# Shaping a minibinder against a Campylobacter YopX domain protein

The starting design is a 67-residue minibinder that lays two helices against a YopX protein domain-containing protein from Campylobacter.

Target: MKLSDFDFRVWDGKKYINNIKGGVYIHKINDHIKCLNRNQDCYDYEFELDDLDNSNLEIELFTGLYDKNGKKIYEGDIVSYITFQGTTLFYFVTINKDINIFEIFRIANLEKFELYNRTENDRFSLYLFSKINDMKDIEVIGNIHNKAELLEVKEQK

Starting binder: GKTEEEKEVDEFEKEALKPVKIAFDMHALTSDLEIKKLLKDLFLTSDNIVMKIVAELERRAERRRRQ

Here is the predicted structure of the unmutated complex.
């Protein structure tokens, strides 16, 4: 994977922090990774990095796929999908950590975030999903951390 | 850049995947678990067949580009 194909977002337990003042710096030393933030109390010609509280940080990986609007699809996203009949369905994007692949799960109740059946029959690789659909039927409508936005995107039909 | 033949294979793949998409949607809309299992088998098998056809067409396009 080229670096240009790699992306991620960071959840701190309360908000996504990719756009906070001072930015987010990922520091990798050997087998350790931590997030840092540029110090806002130093002079403009100085560059100092402060530790962020890493105890609650969650990284959500970019899938390599874009929705119909060119928006990046990340681990943890919720997408709408339009069937050939024009019915809108909702899917949750996640990683199967046992085999390190992106998967999708159909959402049975968007407001309660209840997955449909939760059986082998209702889970698919994101690869299969993206292959069958040329992504023009897919739209990112929210993610698992922003439930208030999900309530506003109730299925209209 | 893709050649015209490679673009034609891409267009064939899009058309051949339409029945697979229909079967995928039917599976999503079916509540009977035994029928859902059969529909899943249908779209997975159909996808595999399309993949094999596309791979063969891509191999033929590659040979012609080398000639």
């Amino acid at each position: 994977m080229k670096l240009s194909d790699f992306d991620f977002r960071v959840w701190d337990g309360k908000k996504y922090i990719n756009n906070i003042k001072g930015g987010v710096y990922i520091h990798k030393i050997n087998d350790h990774i931590k997030c840092l933030n540029r110090n806002q109390d130093c002079y403009d010609y100085e560059f100092e990095l402060d530790d962020l509280d890493n105890s609650n940080l969650e990284i959500e990986l970019f899938t390599g796929l874009y929705d119909k609007n060119g928006k990046k699809i990340y681990e943890g996203d919720i997408v709408s999908y339009i069937t050939f009949q024009g019915t809108t369905l909702f899917y949750f994007v996640t990683i199967n950590k046992d085999i390190n692949i992106f998967e999708i799960f159909r959402i049975a109740n968007l407001e309660k975030f209840e997955l449909y059946n939760r059986t082998e029959n209702d889970r698919f690789s994101l690869y299969l999903f993206s292959k069958i659909n040329d992504m023009k039927d897919i739209e990112v409508i929210g993610n698992i951390h922003n439930k208030a936005e999900l309530l506003e995107v109730k299925e209209q039909k | 850049g893709k050649t015209e033949e490679e673009k034609e294979v891409d267009e064939f793949e899009k058309e051949a995947l339409k029945p697979v998409k229909i079967a995928f949607d039917m599976h999503a809309l079916t509540s009977d678990l035994e029928i859902k299992k059969l529909l899943k088998d249908l779209f997975l098998t159909s996808d595999n067949i399309v993949m094999k056809i596309v791979a063969e067409l891509e191999r033929r396009a590659e040979r012609r580009r080398r000639q």

Helix 1 of the binder sets F24 among the target's aromatic side chains, while K21 and D25 hydrogen-bond to target Y81. Helix 2 runs past the target's E120–F124 loop and the helix bearing L128 and K131.

All structures and binding effects here are computed, not measured, and may be mistaken. Each candidate makes one or more swaps in the parent sequence, the best design so far. Swaps are always in the binder, and residues numbered above 67 belong to the target.

## The end of helix 1 and its neighbors

The first candidate, H27L, replaces a histidine that hydrogen-bonds to the backbone of target N121 and rests against F124. The swap is predicted to diminish binding. The binder has no reliable placement, perhaps because leucine suits this largely polar loop poorly.

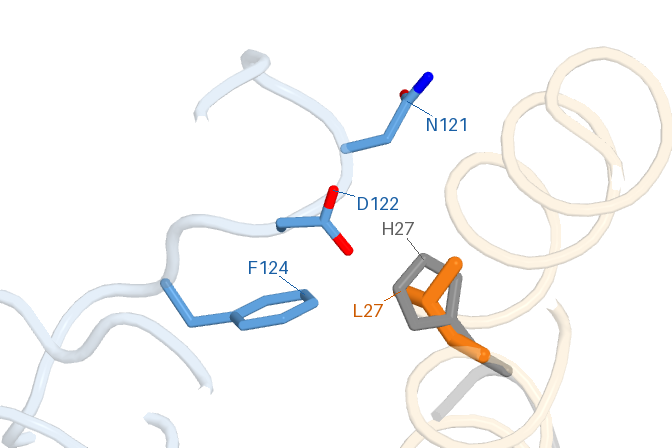
H27L beside target N121, D122 and F124, with the old side chain gray, the new one orange and target residues blue. The close-ups each come from a single predicted structure, whose polar contacts are dashed; only those that persist from model to model count as bonds in the text.

A28D puts a carboxylate on a residue whose backbone hydrogen-bonds to target R106. Predicted binding diminishes, and the docking becomes uncertain. Despite the nearby arginine, there may be too little room for aspartate.

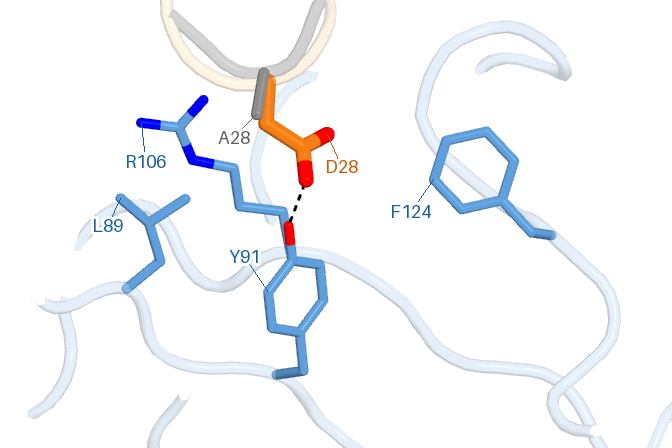
A28D with target L89, Y91, R106 and F124.

H27A removes the ring from the histidine that meets target N121 and F124. Binding is predicted to stay about the same. Alanine makes no lasting contact, so the histidine appears dispensable, and leucine probably brings a penalty of its own.

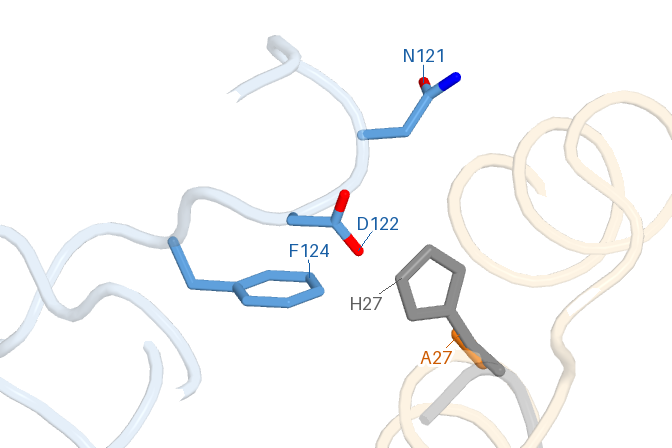
H27A near target N121, D122 and F124.

The next candidate pairs H27L with K40T, also replacing a lysine that bonds to the target's E120 backbone and lies along N121 and F124. Together they are predicted to diminish binding. No dependable arrangement emerges, and since H27L alone fares similarly, threonine's effect is unknown.

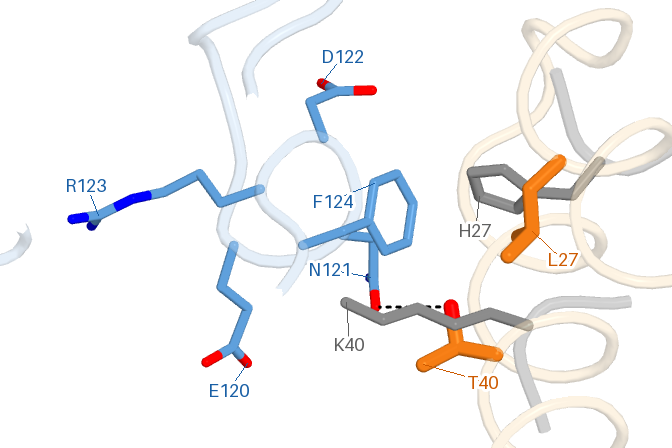
K40T and H27L along target residues E120 to F124.

T30V changes a binder loop residue with no stable target partner. The prediction is essentially unchanged. Valine finds no partner either, which likely explains the indifference.

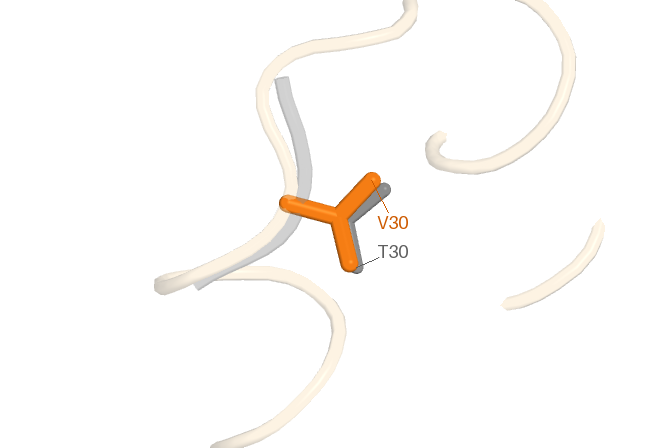
T30V, with no target residue close enough to draw.

H27K comes with L33P, which replaces a helix 2 leucine that only grazes target N121, the histidine's partner. This pair is predicted to diminish binding, leaving the complex poorly defined. Proline may disturb the helix, but its effect cannot be separated from the lysine's.

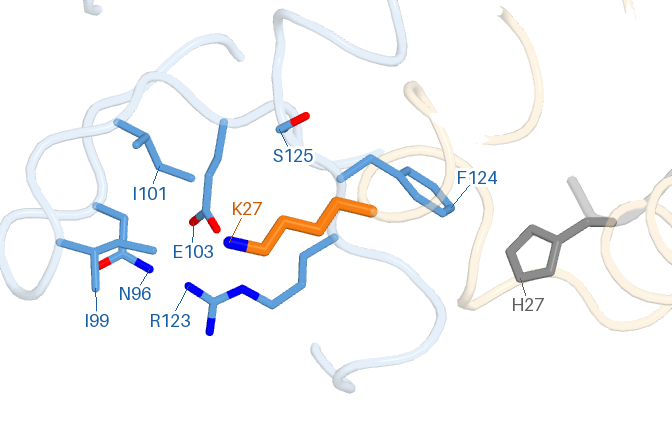
H27K, laid onto the earlier design's pose, with target residues including E103, R123 and F124.

## The aromatic patch and the adjoining loop

F24W enlarges the ring nestled among target Y81, Y91, F124, F129 and I132. Little change in binding is predicted. Tryptophan hydrogen-bonds to Y91 and reaches L128 but leaves Y81, while binder F43 and D47 lose touch with L128. The gains and losses plausibly cancel.

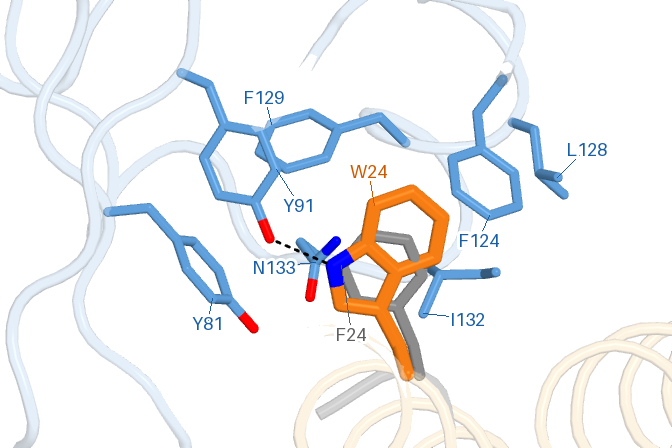
F24W among target Y81, Y91, F124, L128, F129 and I132.

K40Y exchanges the lysine beside target E120, N121 and F124 for tyrosine. It is predicted to boost binding and joins the parent sequence. Y40 hydrogen-bonds to the backbones of both E120 and R123 while lying against E120, N121 and F124, and this fuller hold on the loop may explain the gain. Elsewhere, binder E13 gains a salt bridge to target K131, while K36 and D47 lose theirs.

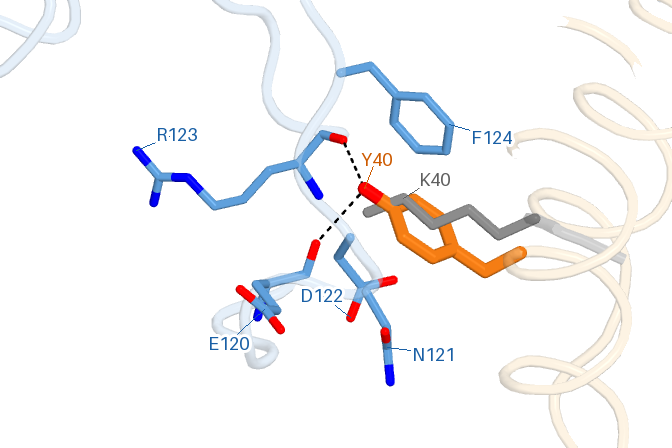
K40Y beside target E120, N121, R123 and F124.

## The polar contacts flanking the patch

K21L replaces a lysine that hydrogen-bonds to target Y81 and N133 and leans on I132. The swap is predicted to diminish binding sharply. No trustworthy placement remains, presumably because leucine's side chain cannot supply those bonds.

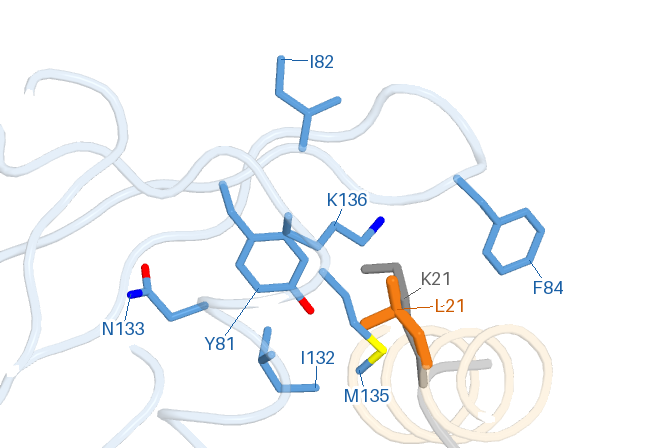
K21L near target Y81, I132 and N133.

K21Y alters the same lysine alongside D25I, whose original aspartate bonds to target Y81 and the F84 backbone and touches T83. Predicted binding diminishes greatly, with the docking unresolved. Disruption of the polar network around Y81 is a likely cause, though neither swap can be singled out.

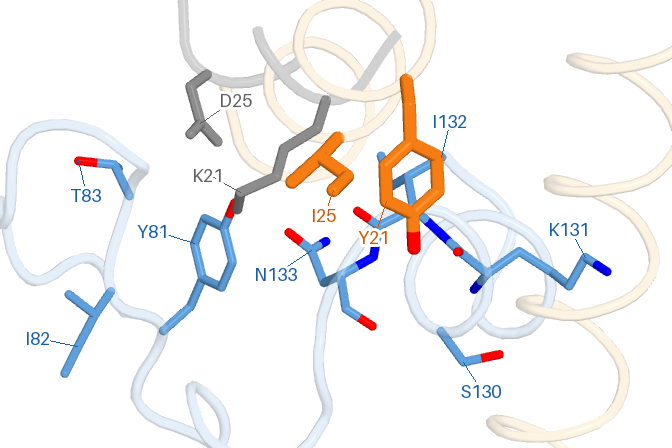
K21Y and D25I, laid onto the earlier design's pose, with target residues including Y81, T83 and N133.

Y40N shortens the residue spanning the target loop from E120 to F124. This is predicted to diminish binding. Asparagine contacts only N121, suggesting that the position needs more reach.

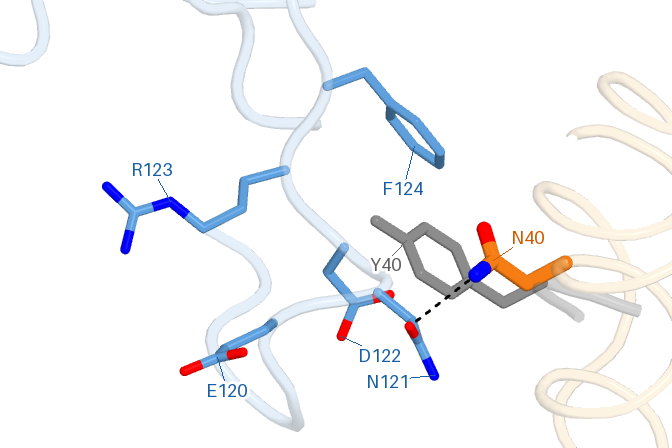
Y40N against target residues E120 to F124.

## Along the face of helix 1

M26R replaces a methionine that merely brushes target F84. The candidate is predicted to diminish binding severely and cannot be placed with confidence. So slight an original contact does not explain the loss.

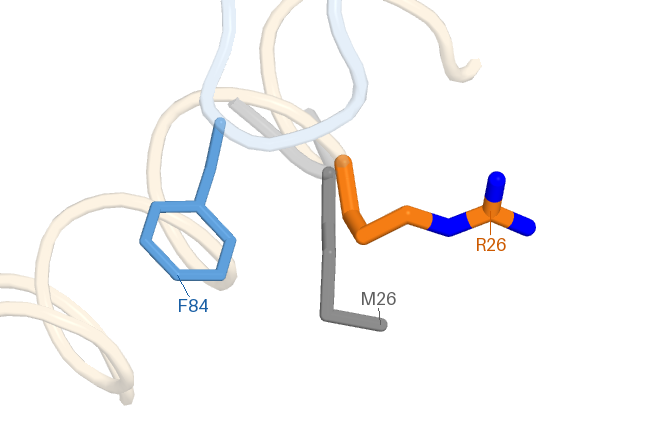
M26R beside target F84.

A28W installs a bulky ring where the binder's backbone meets target R106. Computed binding diminishes steeply, and no clear docking survives. Taken with A28D, this suggests a space suited to a small side chain.

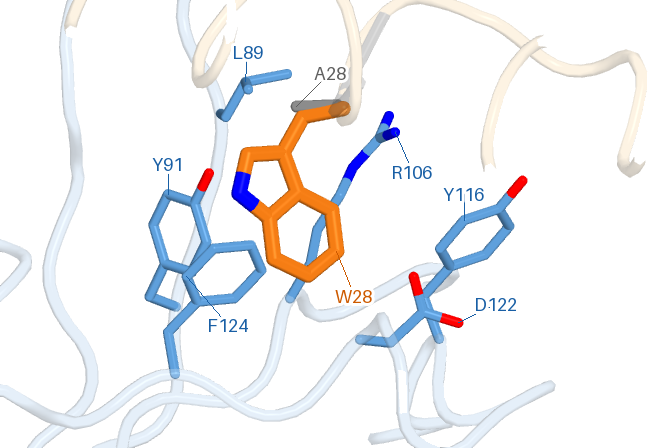
A28W with target residues including L89, Y91, R106 and Y116.

F24Y adds a hydroxyl to the ring surrounded by target Y81, Y91, I104, F124, F129 and I132. The addition is predicted to diminish binding drastically. The bound arrangement is uncertain, but burying an unpaired hydroxyl could be costly, whereas tryptophan's polar group finds a partner in Y91.

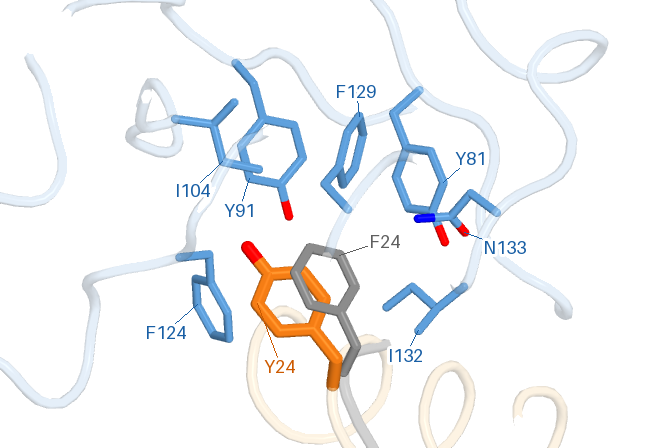
F24Y, laid onto the earlier design's pose, amid target residues including Y81, Y91, I104 and F129.

## Across the two binder helices

One candidate combines L29Q and D47F. In the parent sequence, L29 touches target T87 and L89, and D47 touches L128. The pair is predicted to boost binding, and both swaps carry forward. Q29 hydrogen-bonds to target Q85, F47 spreads over Y127, L128, K131 and I132, and binder M51 reaches K131. Better nonpolar coverage of the target helix is a plausible reason, although neither swap is tested alone.

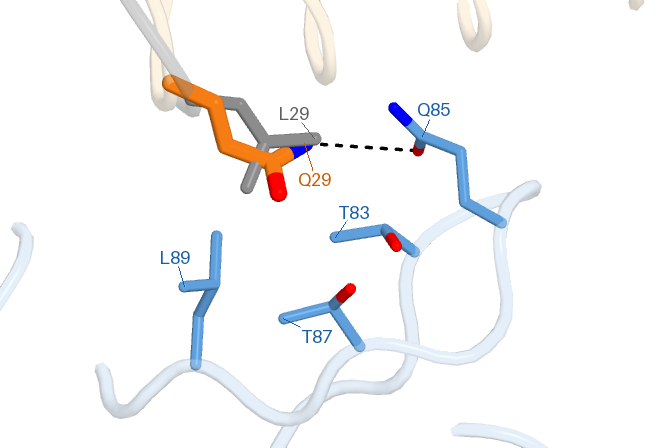
L29Q near target T83, Q85, T87 and L89.

F24Y returns in this new parent sequence, where F24 touches target L128 in place of I104. Again it is predicted to diminish binding sharply, without a settled placement. The repetition suggests that the hydroxyl is at fault in either background.

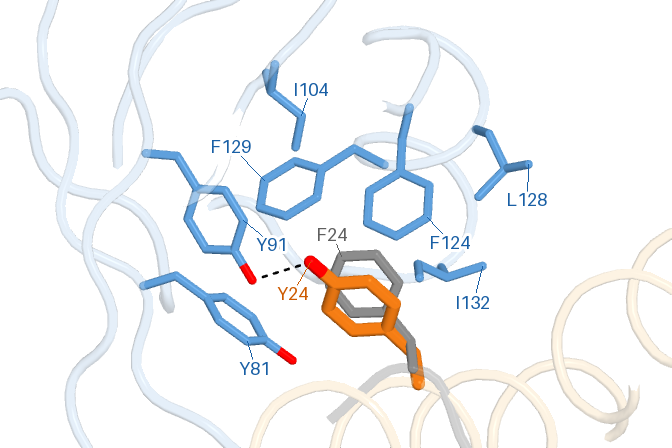
F24Y among target residues including Y81, Y91, F124 and L128.

F43V trims a helix 2 ring that rests on target F124 and L128. This swap is predicted to boost binding greatly and enters the parent sequence. Valine keeps both partners, while binder F24 regains I104, K37 meets N121, and Y40 recovers a bond to the R123 backbone. A smaller side chain may let both helices seat more closely.

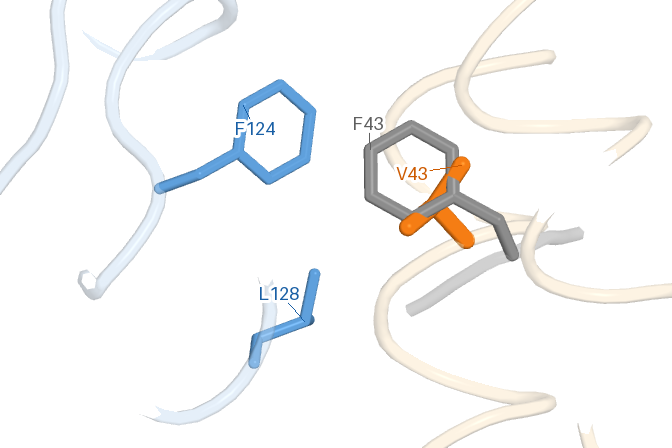
F43V facing target F124 and L128.

## The target loops at the edges

Y40K restores lysine where tyrosine lies along target E120, N121, R123 and F124. Predicted binding holds about level, and the parent sequence keeps Y40. Unlike in the starting design, lysine now bonds to the backbone of R123 as well as E120, which may be why it matches tyrosine here.

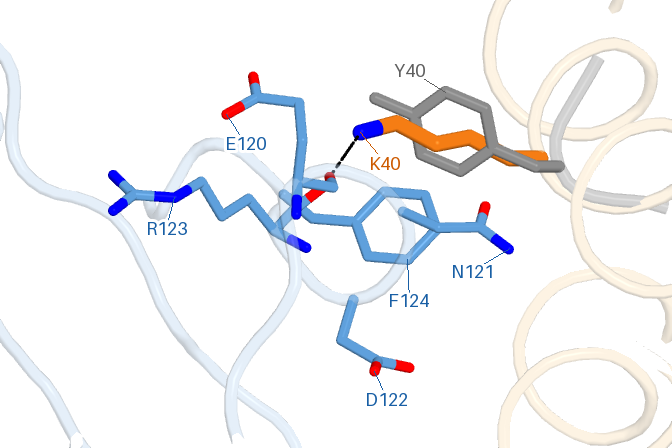
Y40K along target residues E120 to F124.

D25F and T30D together replace the aspartate bonded to target Y81 and the F84 backbone, and a threonine that skims Y116. They are predicted to diminish binding heavily, leaving no convincing docking. Loss of the D25 hydrogen bonds is a reasonable suspect, but T30D may contribute.

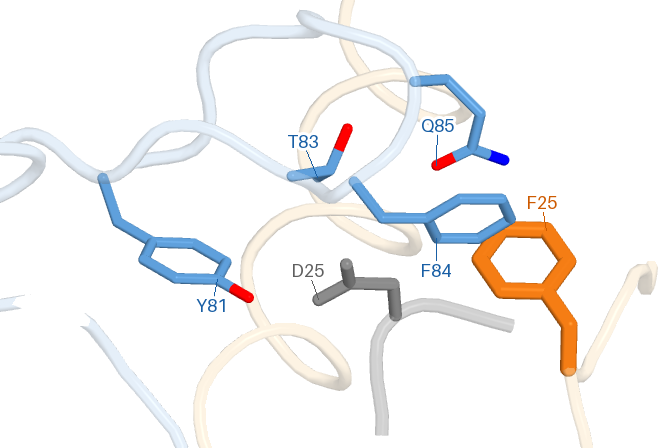
D25F, laid onto the earlier design's pose, with target Y81, T83, F84 and Q85.

## What the target wants from a binder

The best design carries L29Q, K40Y, F43V and D47F. It is predicted to bind far better than the starting design, through a confidently modelled interface.

Final binder: GKTEEEKEVDEFEKEALKPVKIAFDMHAQTSDLEIKKLLYDLVLTSFNIVMKIVAELERRAERRRRQ

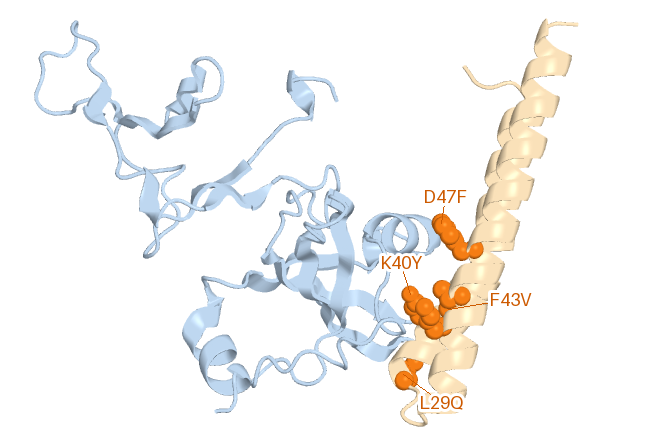
The final complex, with the target pale blue, the binder pale orange and side chains that differ from the start as orange spheres.

The predictions favor a nonpolar center flanked by hydrogen bonds. On binder helix 1, position 24 fills the target's aromatic patch with phenylalanine, and tryptophan is tolerated. K21 and D25 supply the polar network around target Y81, although the evidence for D25 comes only from paired swaps. Position 28 does best as alanine, and position 27 accepts histidine or alanine.

On helix 2, the predictions favor a long hydrogen-bond donor at position 40, tyrosine or, in the final setting, lysine, to reach the target's loop backbone. Compact valine at 43 suits target F124 and L128 much better than phenylalanine does. F47 against the target helix and, on helix 1, Q29 beside target Q85 are favored as a pair.

The changes to avoid, by the same predictions, are tyrosine at 24, leucine at 27, aspartate or tryptophan at 28, arginine at 26, a short side chain at 40, and hydrophobic replacements for K21 and D25.